# Mutations in a nanobody designed against a streptococcal PRD domain-containing protein

Target, a PRD domain-containing protein from Streptococcus: MTQIVVCISEIVRLHFACDLEQDSFSFTRFITHLRYLAQRIVSGVSGGKNDAFLYEQAKTNYPKYFICTQKIVTYIKSSYAFELSLDEQVYLTIHIQRFRDNIDK

Starting nanobody, numbered sequentially along the chain: QVQLVESGGGVVQAGGSLRLSCAASGSISDDDTLAWYRQAPGNVRRLVAAIYLIGDYINYEDSVRGRFTISRDNAENTVSLQMNSLKPEDTAIYYCNVGPFLPGMPGGHDSWGQGTQVTVSS

Co-folded model of the target and the binder:
């Protein structure tokens, strides 16, 4: 597991103060998506359509997950000089939300 | 890889309706975007409507909002575009598209149909 994946996972854990008792399937799926995102960051590939509508919908509909994403944006920018795109922020927000929702099941 | 086949295009009078259908062969990921694009003569291909499976969001180009409805049938593995109150400016070749939400993601596929002509006469 790369340092990026470990650090993002810690930001998520601390933000929600609750990753004990997690479903191992849900955690594995979430980590898999973080590995995909980390590979884009390491290789310097950025992109997406940067759809402002979808970004605003994610911000409005998933505010606590979106706030967690902003902490990750700050970490990635400061540590890797990489700007997560609007689409990458949506991706991260939704996969954090999916992870958290599956813990409650 | 996903293969896409559009159907339902044709000639219709202004104010009429058409329903386009896009049959997909292959698997569609929960992170994919399902979309209809159109291209009028002499113009670039432009988004008409999209289902962003990653967030269960649907977006429409402003000129079609309220007139067109995009939908998905999981059982039939199809994406449809119901087009109501058609106008001459809706005349174009319509393309079905399935692709990963983020470009270059593993396991994603960016697939296009061959297009179906829609012609709206006055």
């Amino acid at each position: 597991m790369t340092q990026i994946v470990v650090c993002i996972s810690e930001i998520v854990r601390l933000h929600f103060a609750c990753d004990l008792e997690q479903d191992s399937f849900s955690f594995t799926r979430f980590i898999t998506h973080l590995r995909y995102l980390a590979q884009r960051i390491v290789s310097g590939v950025s992109g997406g359509k940067n759809d402002a509508f979808l970004y605003e919908q994610a911000k409005t509909n998933y505010p606590k997950y979106f706030i967690c994403t902003q902490k990750i944006v700050t970490y990635i920018k400061s540590s890797y000089a990489f700007e997560l795109s609007l689409d990458e922020q949506v991706y991260l927000t939704i996969h954090i939300q999916r992870f958290r929702d599956n813990i409650d099941k | 890889q996903v293969q896409l086949v559009e159907s339902g295009g044709g000639v219709v009078q202004a104010g009429g309706s058409l329903r386009l259908s896009c049959a997909a062969s292959g698997s569609i990921s929960d992170d994919d975007t399902l979309a209809w694009y159109r291209q009028a003569p002499g113009n670039v291909r432009r988004l008409v409507a999209a289902i962003y499976l990653i967030g269960d969001y649907i977006n429409y180009e402003d000129s079609v909002r309220g007139r067109f409805t995009i939908s998905r049938d999981n059982a039939e593995n199809t994406v449809s575009l119901q087009m109501n109150s058609l106008k001459p400016e809706d005349t174009a070749i319509y393309y079905c598209n399935v692709g990963p939400f983020l470009p270059g993601m593993p396991g994603g596929h960016d697939s296009w149909g061959q297009g179906t002509q829609v012609t709206v006469s006055s």

All structures and binding effects described here are computed rather than measured, and may be mistaken.

## D31T

Binder D31, in CDR1, forms a hydrogen bond with target H95 and a salt bridge with target R98. Predicted binding deteriorates with D31T, so the starting design remains the parent sequence. The mutant has no reliable pose, possibly because neutral threonine cannot pair with the arginine's charge.

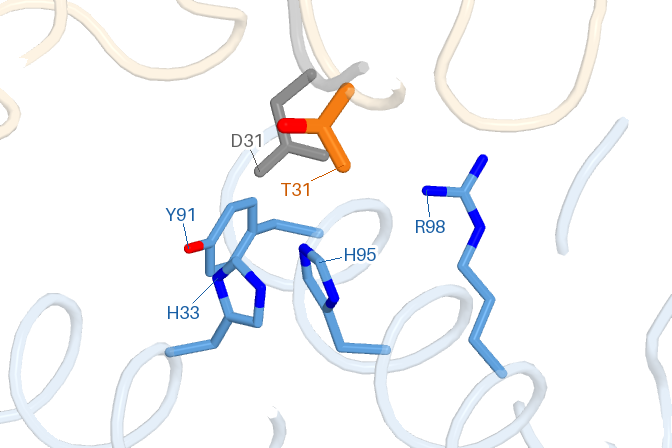
D31T near target H33, Y91, H95 and R98, with the old side chain gray, the new one orange and target residues blue. In every panel, a dashed line is a polar contact in that particular model; the discussion ignores those that don't recur across predictions.

## G55L and Y57I

In CDR2, G55 only grazes target Y62 and I94, while Y57 lies against target L54, Q57 and A58 and hydrogen bonds to the backbone of the last two. Once G55L and Y57I are introduced, the modelled interaction strengthens, and both enter the parent sequence. L55 packs against target L54, A58, V90 and I94, and I57 against F53 and Q57. Binder D31 gains a salt bridge to target R29, although backbone hydrogen bonds to R40 and R98 are lost. Filling the space beside the glycine plausibly helps, but neither mutation is tested alone.

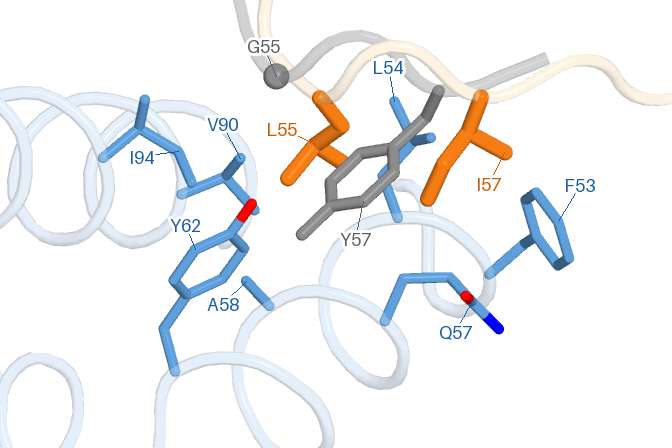
G55L and Y57I near target F53, L54, Q57, A58, V90 and I94.

## Y52D

Binder Y52, in CDR2, rests on target L54. The Y52D variant is predicted to bind far more weakly than the parent sequence and is discarded. No dependable pose emerges. Aspartate probably covers the leucine poorly and may also repel nearby target D51.

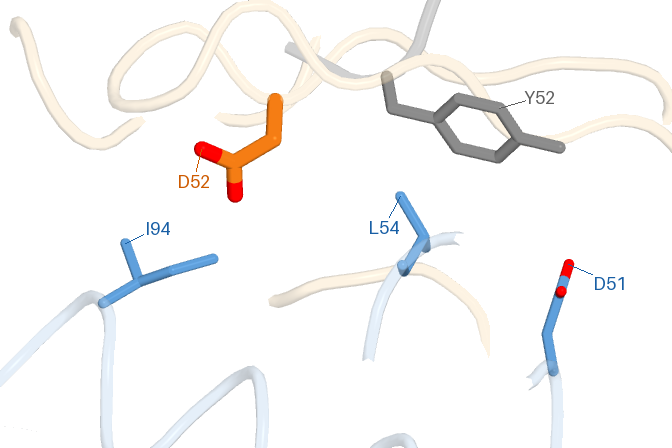
Y52D near target D51, L54 and I94.

## I54P

Binder I54, in CDR2, contacts target Y91 and I94, and its backbone hydrogen bonds to R98. I54P yields a binder expected to grip the target less firmly, and it is not kept. Proline retains only the I94 contact, and the salt bridge from binder D31 to target R29 also disappears. The rigid ring may both reshape the loop and cover less of the hydrophobic surface.

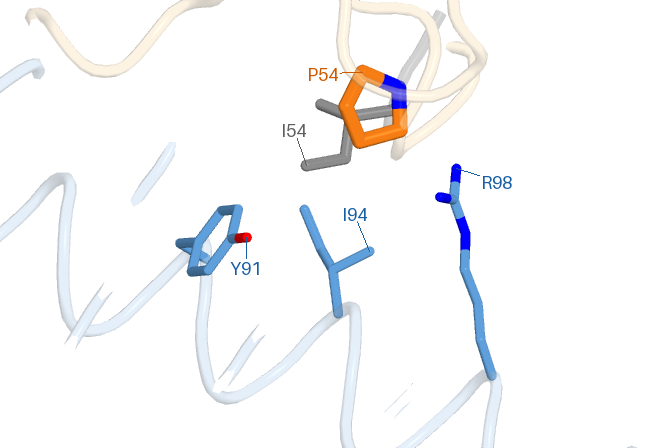
I54P near target Y91, I94 and R98.

## P103N

Binder P103, in CDR3, sits against G48 in a target loop. With P103N, predicted binding holds steady, and the parent sequence is unchanged. Asparagine makes no persistent target contact, suggesting that the proline's packing contributes little in this background.

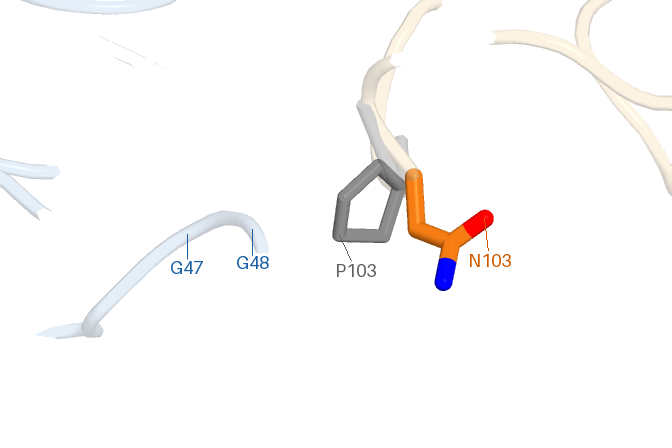
P103N near target G47 and G48.

## N59V and L102I

N59, in CDR2, touches target F53, and L102, in CDR3, lies across target D87, E88 and Y91. Once N59V and L102I are introduced, the computed interaction weakens sharply, and neither is retained. The mutant cannot be placed with confidence. Both new side chains branch close to the backbone and may fit poorly, but their effects cannot be separated.

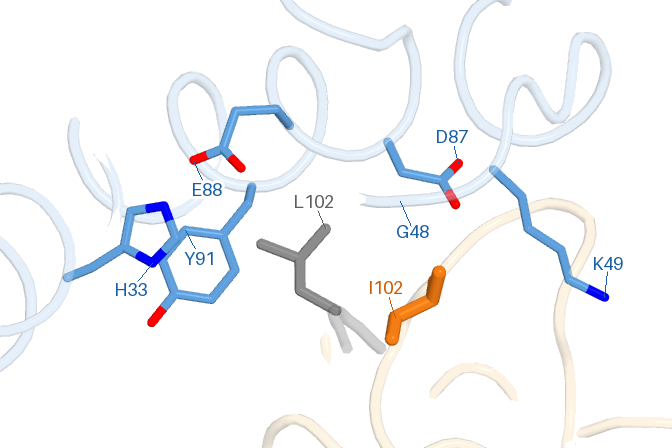
L102I, laid onto the parent's pose, near target D87, E88 and Y91.

## D31Q and Y52I

Binder D31 now pairs with target R29 and R98 and hydrogen bonds to H95, while binder Y52 covers target L54. The variant carrying D31Q and Y52I has far weaker predicted binding than the parent sequence and is set aside. Its pose is unresolved. Losing the charge, the aromatic ring or both could be responsible.

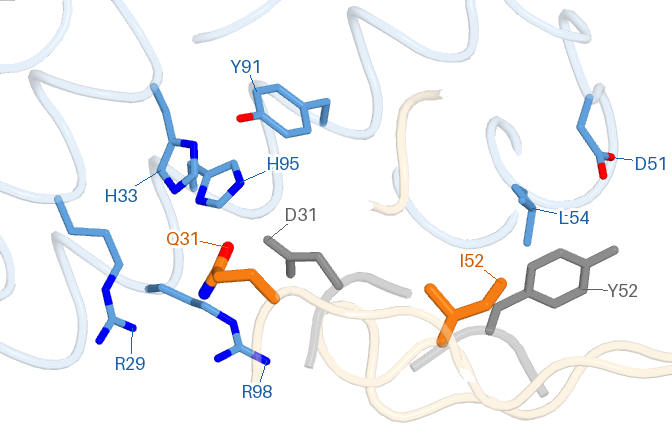
D31Q and Y52I near target R29, D51, L54, H95 and R98.

## D31G

Binder D31 again starts in contact with target R29, H95 and R98. D31G yields a binder modelled to hold the target less firmly, so aspartate stays. Glycine makes no lasting contact. New hydrogen bonds elsewhere, from binder Y52 to target D51 and from the P103 backbone to target R40, apparently cannot replace the salt bridges.

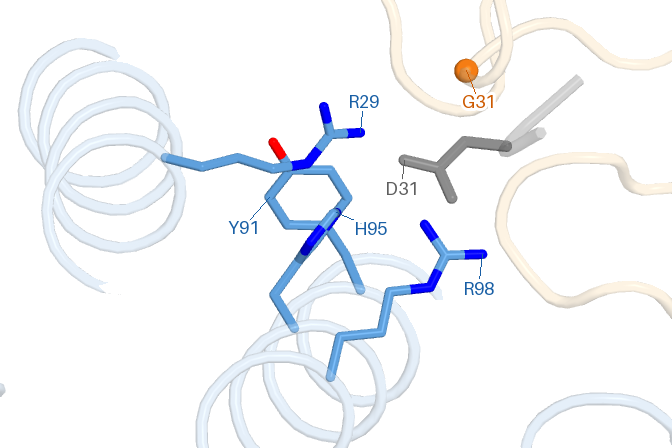
D31G near target R29, Y91, H95 and R98.

## D31N

D31N replaces the binder's aspartate beside target R29, H95 and R98 with an amide of similar shape. Predicted binding deteriorates, and the mutation is dropped. No reliable pose is found. Because size is nearly conserved, the result points to negative charge as the useful property.

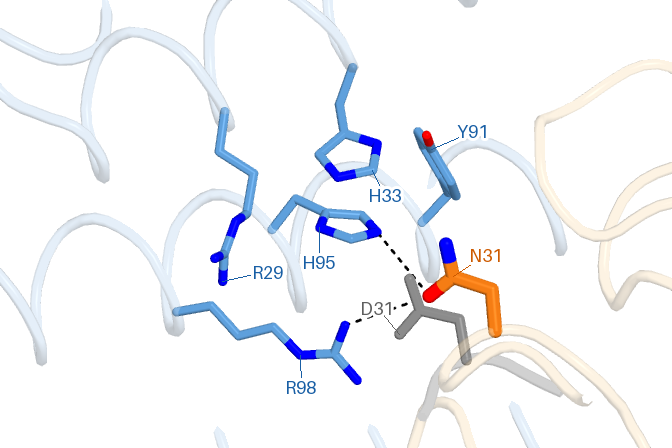
D31N near target R29, H33, Y91, H95 and R98.

## I57K

Binder I57 packs against target F53 and Q57. Once I57K is introduced, the predicted interaction persists essentially unaltered, and the parent sequence keeps isoleucine. Lysine only brushes target L54, Q57 and N61, and binder L55 loses contact with target A58. Close packing at position 57 therefore seems dispensable.

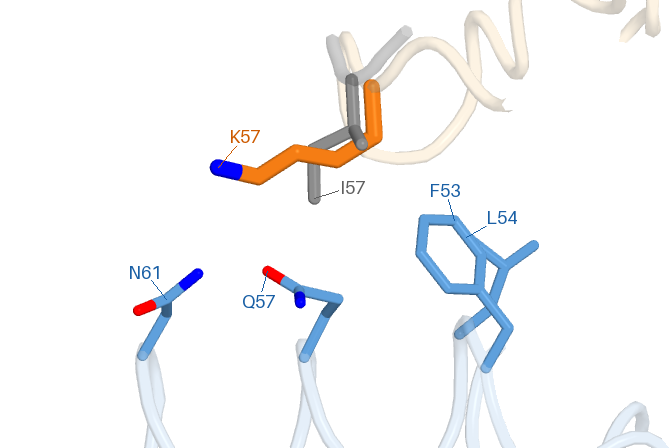
I57K near target F53, L54, Q57 and N61.

## L55Q

Binder L55 sits among target L54, A58, V90 and I94. The L55Q variant is computed to bind more strongly and becomes the parent sequence. Glutamine still packs against L54, V90 and I94, and adds a hydrogen bond to the L54 backbone. In CDR3, P103 regains its backbone hydrogen bond to target R40 and M105 contacts target Y36 and Y91, whereas binder D30 and D31 lose their salt bridges to R29. The site may suit a side chain that combines a nonpolar stem with a polar tip.

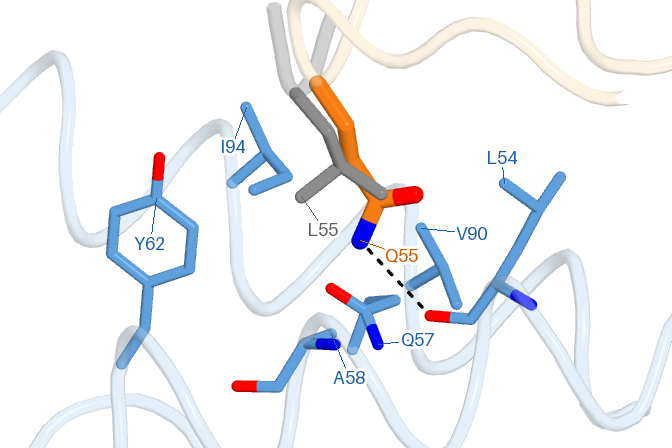
L55Q near target L54, A58, Y62, V90 and I94.

## D30S

Binder D30, in CDR1, hydrogen bonds to target R98 through the backbone. D30S yields a binder expected to grip far less firmly, and it is not carried forward. Serine makes only marginal contact with R98. The loss of one backbone bond hardly explains so large an effect, though the aspartate may also provide longer-range attraction to target R29 and R98.

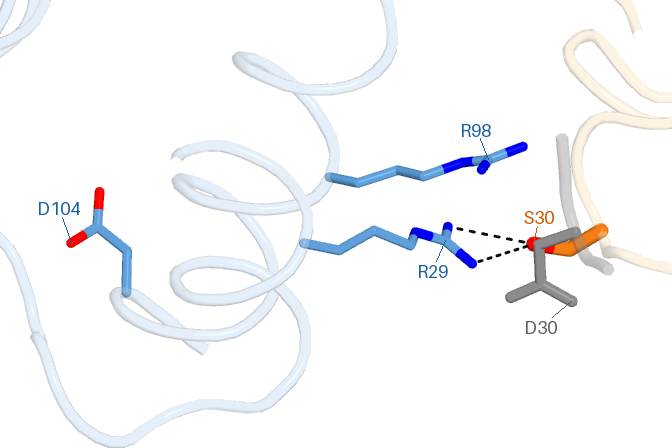
D30S near target R29, R98 and D104.

## F101R

Binder F101, in CDR3, packs against target L54, D87, V90 and Y91. Predicted binding improves with F101R, which joins the parent sequence. Arginine contacts target K49, L54, D87 and Y91, forms a salt bridge with D87 and makes a backbone hydrogen bond with Y91. Binder D30 and D31 also recover their salt bridges to target R29, although a few packing contacts are lost elsewhere. Arginine probably preserves much of the ring's coverage while complementing an acidic neighbour.

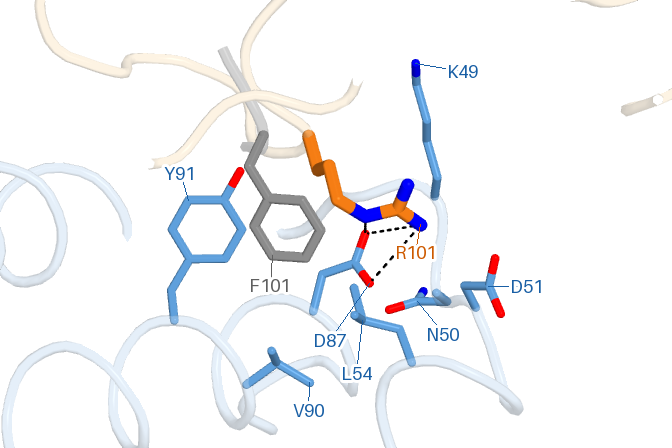
F101R near target K49, D51, L54, D87, V90 and Y91.

## D31N and N59Y

Binder D31 contacts target R29, Y91, H95 and R98, and binder N59 touches target F53. Once D31N and N59Y are introduced, the modelled interaction weakens greatly, and both are rejected. The binder shifts, leaving N31 only grazing Y91 while Y59 lies against target F53, L54 and Q57. Binder Y37 and L47 now reach target D51, and binder Y52 loses D51 and F53. The earlier D31N mutant suggests that the missing charge contributes, while the role of N59Y remains uncertain.

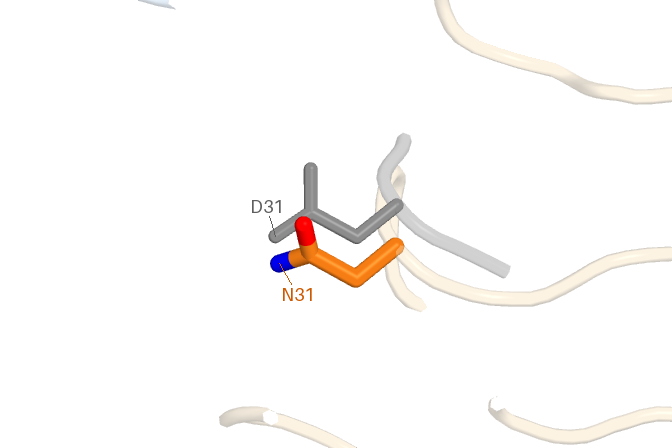
D31N, with the parent laid onto the mutant's pose and no target residue close enough to be drawn.

## D31E

Binder D31 forms salt bridges with target R29 and R98, a hydrogen bond with H95, and both packing and a backbone hydrogen bond with Y91. The D31E variant has stronger predicted binding and becomes the parent sequence. Glutamate keeps these contacts except the R98 salt bridge. Binder I54 regains target Y91, while a few other packing contacts lapse and binder R101 approaches the like-charged target K49. Retaining the charge likely distinguishes E31 from the neutral replacements, but the contacts do not clearly explain its advantage over aspartate.

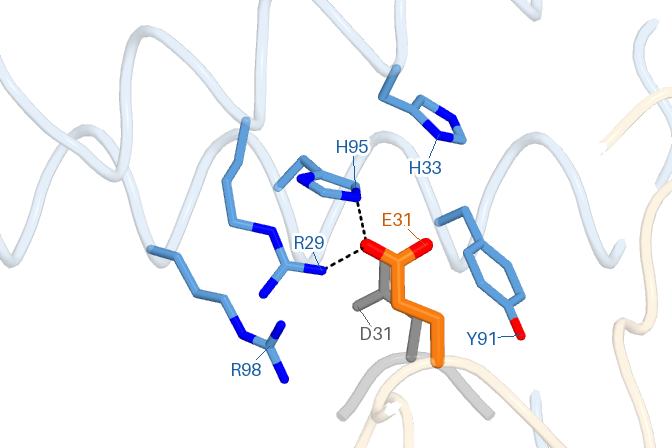
D31E near target R29, H33, Y91, H95 and R98.

## L102F

Binder L102 nestles among target R40, D87, E88 and Y91. L102F yields a binder predicted to grip far less firmly, so leucine stays. Phenylalanine retains only D87 and Y91. Binder R101 loses packing against target K49 and D87, and binder E31 loses its backbone hydrogen bond to Y91. The site appears sensitive to shape, and the larger ring may displace its neighbours.

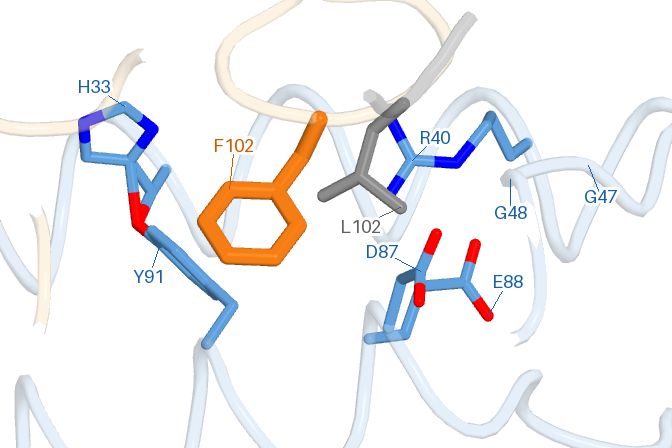
L102F near target R40, D87, E88 and Y91.

## I54M and P106L

Binder I54 contacts target Y91, I94 and R98, and P106, in CDR3, rests on target Y36. With I54M and P106L, computed binding deteriorates sharply, and neither is kept. Both new residues preserve the old contacts, with M54 also reaching target H95 and L106 reaching H33. Binder Y52 and Q55 lose some packing, but the contacts neither explain the size of the decline nor identify which mutation causes it.

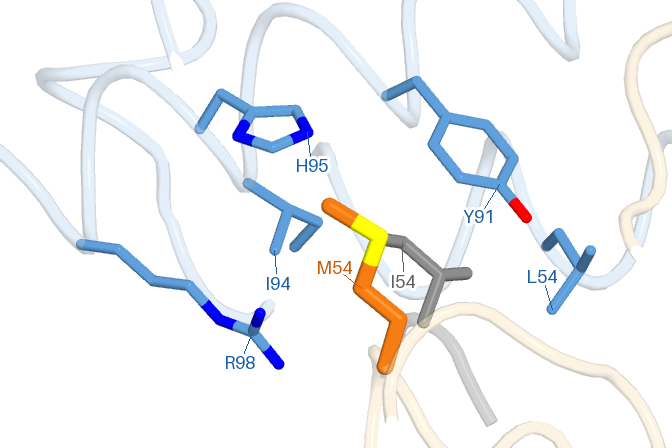
I54M near target L54, Y91, I94, H95 and R98.

## The resulting design

The best design carries D31E, G55Q, Y57I and F101R. It is predicted to bind far better than the starting nanobody, with a confidently modelled interface.

Final sequence: QVQLVESGGGVVQAGGSLRLSCAASGSISDEDTLAWYRQAPGNVRRLVAAIYLIQDIINYEDSVRGRFTISRDNAENTVSLQMNSLKPEDTAIYYCNVGPRLPGMPGGHDSWGQGTQVTVSS

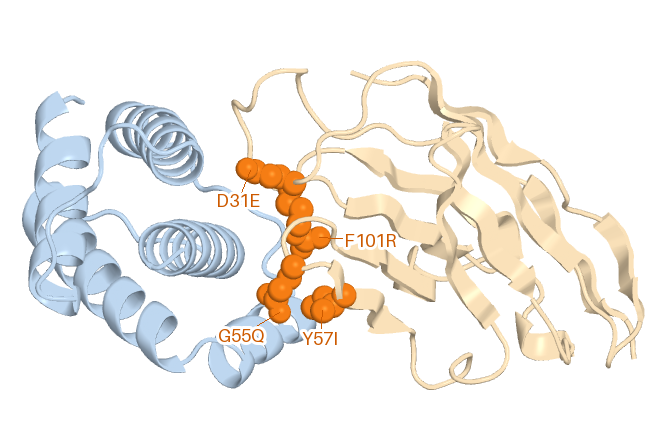
The final complex, with the target pale blue, the binder pale orange and side chains that differ from the start as orange spheres.

## What the predictions favor for this target

In CDR1, the predictions favor acidic residues facing target R29, H95 and R98: aspartate at binder position 30 and, preferably, glutamate at 31. Every mutant that neutralizes either position fares worse.

In CDR2, they favor tyrosine at 52 against target D51, F53 and L54, and isoleucine at 54 against Y91 and I94. Position 55 does best with glutamine, which in the final model lies against target Q57, A58, Y62 and I94. Position 57 accepts isoleucine or lysine.

In CDR3, they favor arginine at 101, which ultimately pairs with target D51 and D87 despite the nearby K49. That lysine is met by binder N97 and D110. Leucine suits position 102, between target R40, D87, E88 and Y91, while position 103 tolerates asparagine in place of proline.

Beyond the loss of CDR1 charge, the predictions argue against aspartate at 52, proline at 54 and phenylalanine at 102. Y52I, I54M, N59V, N59Y, L102I and P106L appear only in unfavorable pairs, so they warrant caution without individual blame. Overall, complementary charge and side-chain fit appear to matter more than added bulk.